Biochemist: The target is a PTS EIIB type-3 domain-containing protein from Bacillota: MNIYLFCSGGFSTSLLAQNMKNEFNKQGYDDIEVEAYDYGSLDDVVEDADLILLAPQIAWVKNDVNEEYPEKKVMVMEMTDFGSMNGERMVNKIKESLGI

The starting nanobody is: QVQLQESGGGLVQAGGSLRLSCAASGTIGIINLAGWYRQAPGKEREFVAAIRIDGIIWYADSVKGRFTISRDNAKNTVYLQMNSLKPEDTAVYYCAVAVWDLEEELFYDYWGQGTQVTVSS

Structural biologist: Every structure and binding outcome here comes from prediction, not measurement.

Biochemist: Is the predicted effect of the binder edit A34V on affinity positive, negative, or null?

Structural biologist: Negative. A34 in CDR1 only grazes target F11, and with valine the binder cannot be placed reliably. There may be little room for a branched side chain. The starting design remains the parent, the one we build on.

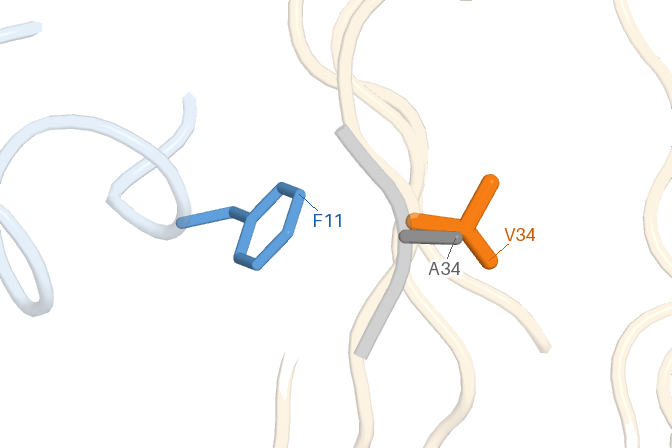
A34V beside target F11, with the old side chain gray, the new one orange and the target blue. Throughout, dashed lines are the polar contacts of just the one model drawn; the text follows the consensus of the predictions, so the two can differ.

Biochemist: Does A98Q favour or disfavour modelled binding?

Structural biologist: It favours it, and this variant becomes the parent. A98 in CDR3 rests against target F11. Glutamine keeps that contact and adds hydrogen bonds to target S12 and the F82 backbone, so it probably helps by reaching polar partners that alanine cannot use.

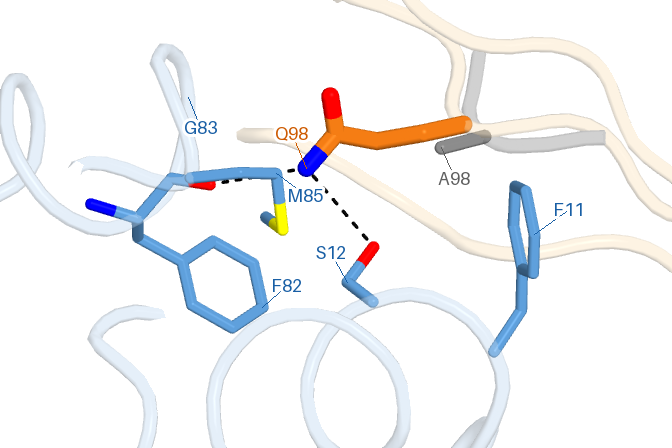
A98Q with target F11, S12 and F82.

Biochemist: Relative to the parent, is R52H predicted to bind tighter or looser?

Structural biologist: Tighter, so it is kept. R52 in CDR2 hydrogen-bonds to the target's S84 backbone. Histidine bonds to the G83 backbone instead and lies against S84. The compact ring may fit this spot better, although binder Q98 loses its bond to target F82.

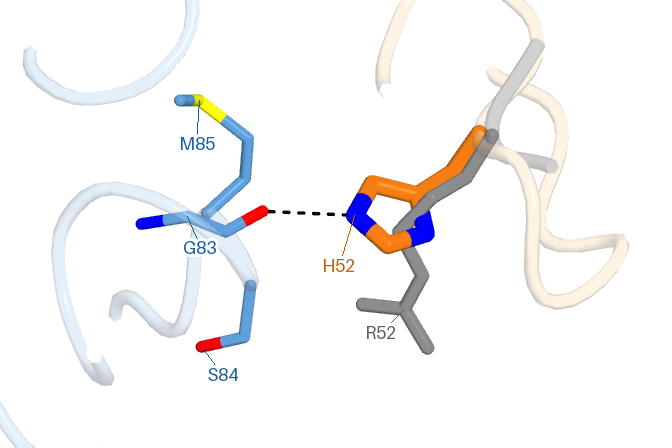
R52H with target G83, S84 and M85.

Biochemist: What is the expected effect of G35F on affinity?

Structural biologist: Strongly negative. Binder G35 hardly reaches target F11, whereas phenylalanine contacts F11, S12 and L15, and binder Y37 gains a bond to the F11 backbone. But binder L33 loses those same target residues, suggesting that the ring displaces a useful neighbour.

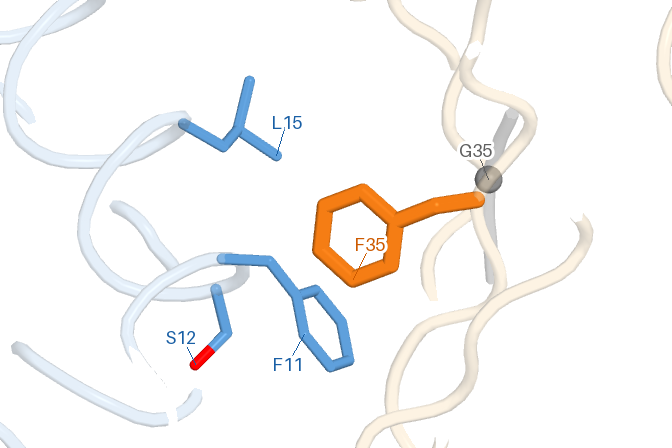
G35F with target F11, S12 and L15.

Biochemist: Comment on whether L33Y favours predicted binding.

Structural biologist: It greatly disfavours it. L33 in CDR1 nestles among target F11, S12, L15 and M85. Tyrosine yields no dependable model of the complex, perhaps because its long, polar-tipped ring fits poorly in this largely hydrophobic space.

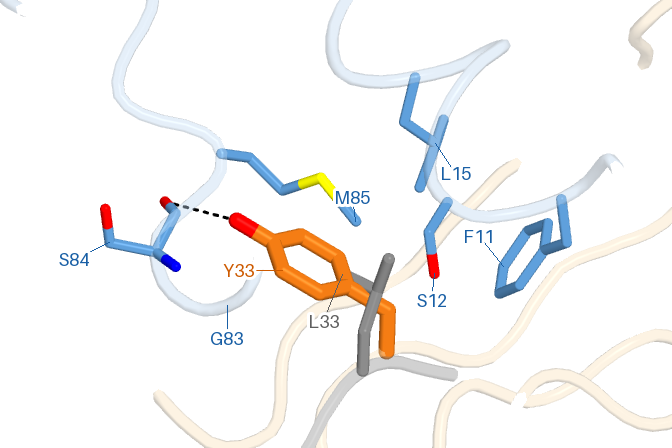
L33Y with target F11, S12, L15 and M85.

Biochemist: Is G35A+A50N modelled as tighter or looser than the parent?

Structural biologist: Far looser. Binder A35 meets target F11 more fully than glycine does, while position 50 in CDR2 still only brushes target L15. Despite gains in CDR3, binder L33 loses target S12, and binder W58 loses its contact with target L15 and its bond to N19. Either edit could be responsible.

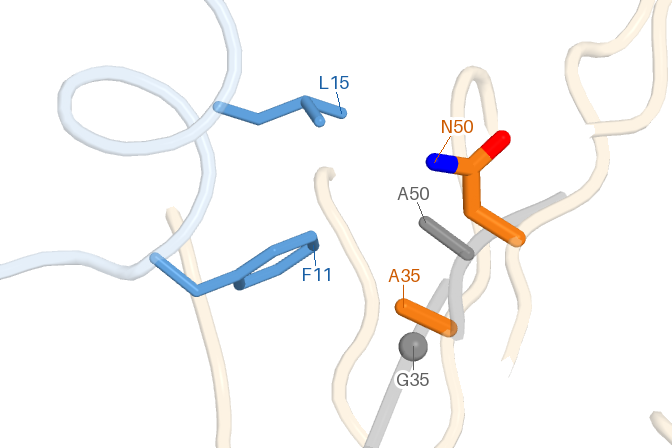
G35A+A50N with target F11 and L15.

Biochemist: Is the computed effect of L106I+F107S positive, negative, or null?

Structural biologist: Strongly negative. In the parent's CDR3, L106 contacts target Q57 and M79, and F107 covers target M79, F82 and G83. The variant's placement is uncertain. Losing the aromatic ring is a plausible cause, but the edits cannot be separated here.

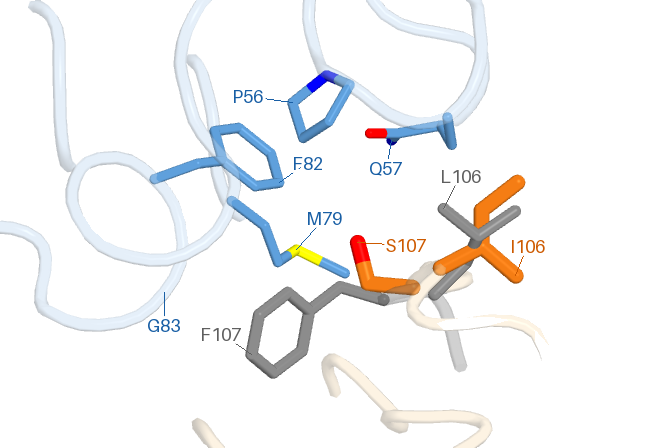
L106I+F107S with target Q57, M79, F82 and G83.

Biochemist: Is L33A+A50E expected to favour or disfavour binding?

Structural biologist: It heavily disfavours it, and no trustworthy arrangement emerges. Alanine trims the side chain that meets target F11, S12, L15 and M85, while glutamate puts a charge where binder A50 skims the hydrophobic target L15. Both could hurt.

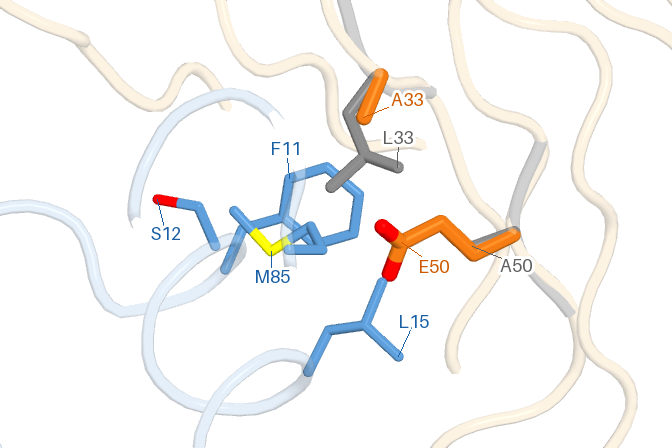
L33A+A50E laid onto the parent's pose, with target F11, S12, L15 and M85.

Biochemist: Does G35I give a tighter or a looser predicted binder?

Structural biologist: Much looser. Isoleucine presses against target F11 and L15, where glycine has only a faint F11 contact. Meanwhile binder L33 and Q98 both lose their packing against target F11, and Q98 also against S12. Added bulk again seems to push neighbours aside.

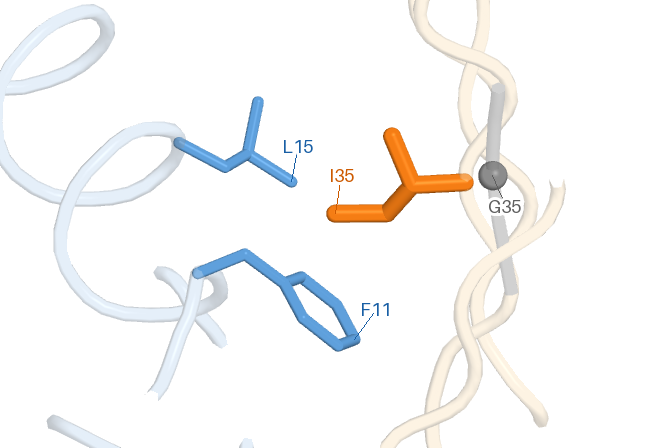
G35I with target F11 and L15.

Biochemist: Which way does D109N move computed affinity, if at all?

Structural biologist: Sharply down. D109 in CDR3 hydrogen-bonds to the target backbone at G10, F11 and S12, and to the S12 side chain. Asparagine still touches G9 and F11 but makes none of those bonds. A negative carboxylate suits backbone NH groups at the start of a helix, and a neutral amide is probably a poor substitute.

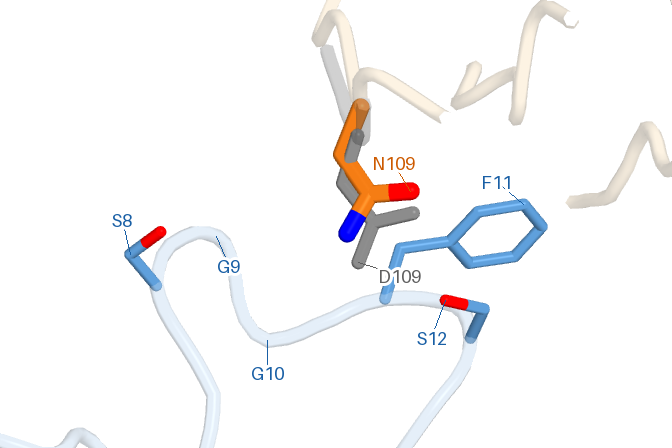
D109N with target G9, G10, F11 and S12.

Biochemist: Does L106W favour or disfavour binding in the predictions?

Structural biologist: It disfavours it. Tryptophan keeps leucine's contacts with target Q57 and M79 and adds P56, and the binder's F107 backbone gains a bond to Q57. However, binder D109 loses its bond to target G10, and binder L33 loses target S12. Those losses may outweigh the extra packing.

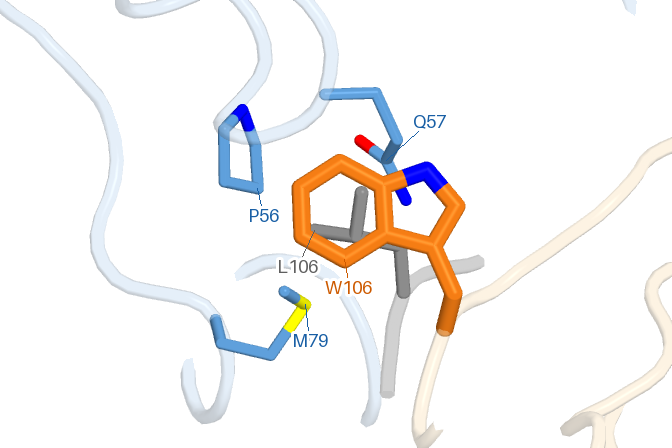
L106W with target P56, Q57 and M79.

Biochemist: Against the parent, is G35R expected to be tighter or looser?

Structural biologist: Far looser. Glycine sits just within reach of target F11, and the arginine variant has no reliably modelled position. A long, charged side chain is presumably hard to accommodate beside that ring.

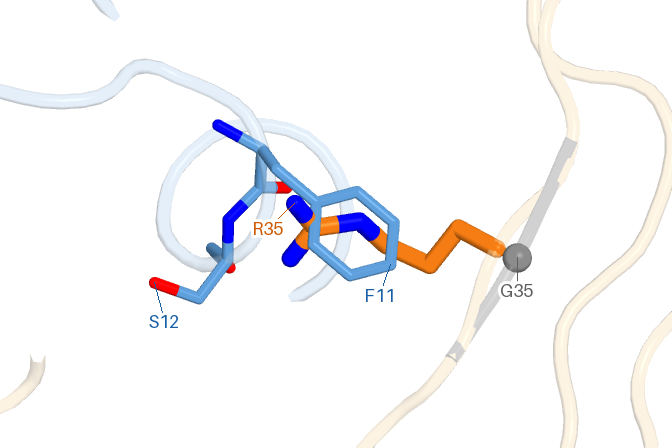
G35R laid onto the parent's pose, with target F11 and S12.

Biochemist: Is F107V positive, negative, or null for predicted affinity?

Structural biologist: Strongly negative. Valine retains target M79 and F82 but gives up G83, which binder W100 now touches. Binder L33 and Q98 stop packing against target S12, and binder W58 loses its bond to target N19. The ring may help seat the wider interface.

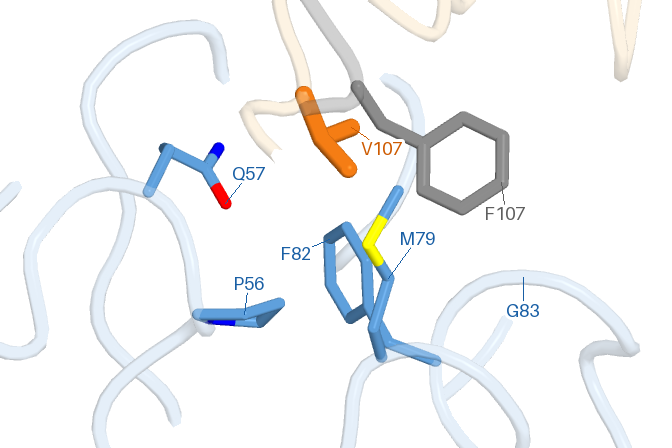
F107V with target M79, F82 and G83.

Biochemist: Comment on whether F107H favours modelled binding.

Structural biologist: It strongly disfavours it. Phenylalanine lies across target M79, F82 and G83, but with histidine the complex is too uncertain to assign contacts. A smaller, more polar ring apparently cannot replace that broad hydrophobic face.

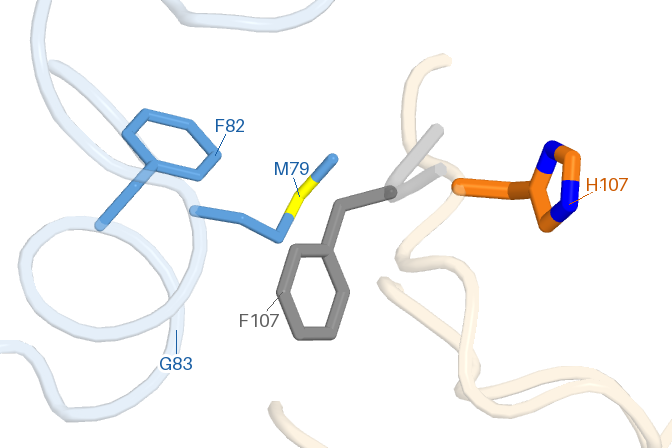
F107H with target M79, F82 and G83.

Biochemist: Is L33V computed to bind tighter or looser than the parent?

Structural biologist: Tighter, and it is carried forward. Valine keeps target F11 and M85 while releasing S12 and L15. Binder A50 now settles against target L15, and binder Q98 regains its bond to target F82, though it loses packing against S12. A slightly shorter hydrophobic group may let its neighbours sit better.

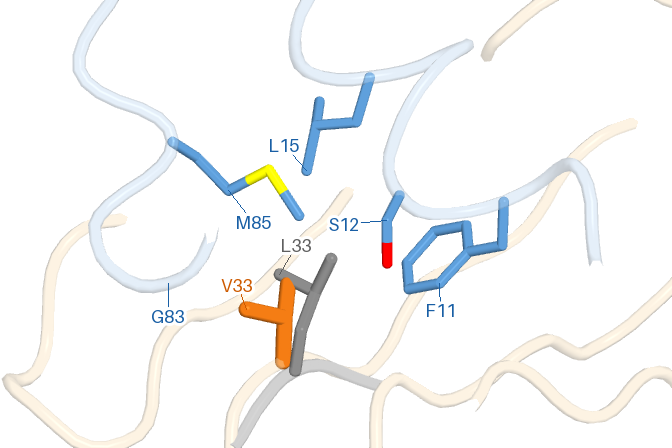
L33V with target F11, S12, L15 and M85.

Biochemist: What effect on affinity is predicted for N32D+D109L?

Structural biologist: A large negative one, with no credible binding geometry. In the parent, N32 in CDR1 bonds to the target's G83 backbone, and D109 to target G10, F11 and S12. Leucine's side chain cannot hydrogen-bond, which is a likely cost, but the new charge at binder position 32 may also matter.

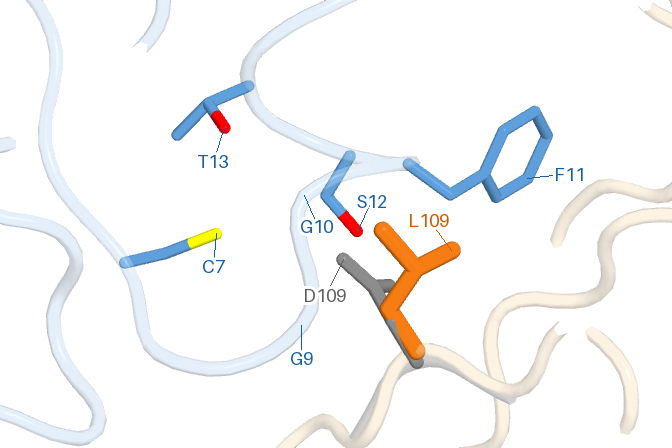
The D109L edit laid onto the parent's pose, with target G9, G10, F11 and S12.

Biochemist: Does Y59R+L106Q favour or disfavour computed binding?

Structural biologist: It favours it, and both edits join the parent. Position 59 in CDR2 has no lasting target contact before or after. Binder L106 touches only target Q57 at this stage, whereas glutamine also reaches M79 and hydrogen-bonds to the P56 backbone. That offers a possible explanation, though neither edit is tested alone.

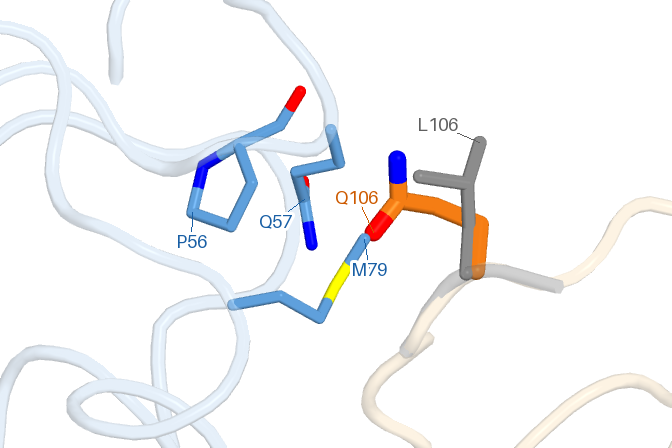
The L106Q edit with target P56, Q57 and M79.

Biochemist: On this parent, is D109N predicted to be tighter or looser?

Structural biologist: Much looser. This time asparagine keeps the bonds to target G10, F11 and S12, though it stops packing against S12, which binder Q98 takes up. Binder A50 loses target L15, and binder Q106 loses its bond to target P56. Since asparagine fares badly with or without its hydrogen bonds, the charge itself probably matters.

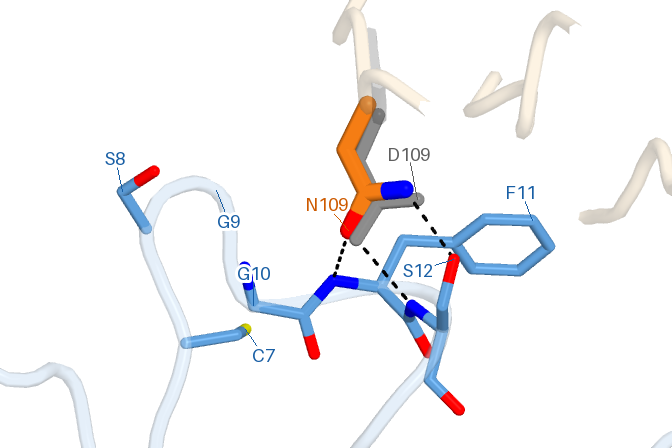
D109N with target G9, G10, F11 and S12.

Biochemist: Is the modelled effect of V33I+G35A positive, negative, or null?

Structural biologist: Strongly negative. Isoleucine keeps valine's contacts with target F11 and M85, and alanine turns a glancing F11 contact into a fuller one. Yet binder F47 loses target Q18, binder A50 loses target L15, and binder Q98 loses its bond to target F82. Crowding seems likely, from either edit or both.

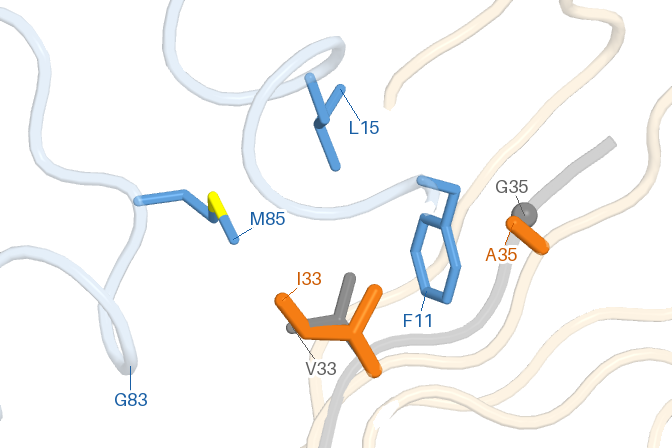
V33I+G35A with target F11, L15 and M85.

Biochemist: Which design comes out best overall?

Structural biologist: The one carrying L33V+R52H+Y59R+A98Q+L106Q. It is predicted to bind far better than the start, and its interface is modelled with confidence. Its sequence is: QVQLQESGGGLVQAGGSLRLSCAASGTIGIINVAGWYRQAPGKEREFVAAIHIDGIIWRADSVKGRFTISRDNAKNTVYLQMNSLKPEDTAVYYCAVQVWDLEEEQFYDYWGQGTQVTVSS

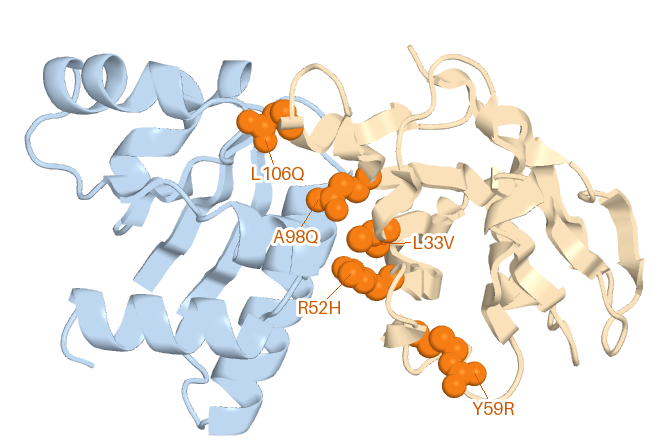
The final complex, with the target pale blue, the binder pale orange and side chains that differ from the start as orange spheres.

Biochemist: What does this target want from a binder?

Structural biologist: The predictions favour a close but uncrowded fit around target F11, supplied by binder V33, Y37, A96, Q98 and W111, with binder F47, A50 and W58 covering target L15. They strongly prefer aspartate at binder position 109, facing the target backbone from G10 to S12, and phenylalanine at 107, across target M79, F82 and G83.

Around that core, they favour polar side chains that reach the target's backbone: binder N32 and H52 to G83, Q98 to F82, and possibly Q106 to P56. In CDR1 they prefer valine at 33, alanine at 34 and glycine at 35.

They disfavour removing the charge at 109, a smaller or more polar residue at 107, and large aromatics at 33 or 106. Every variant with a side chain at 35 also fares much worse, even when it gains contacts there, so judge a new contact alongside what its neighbours lose.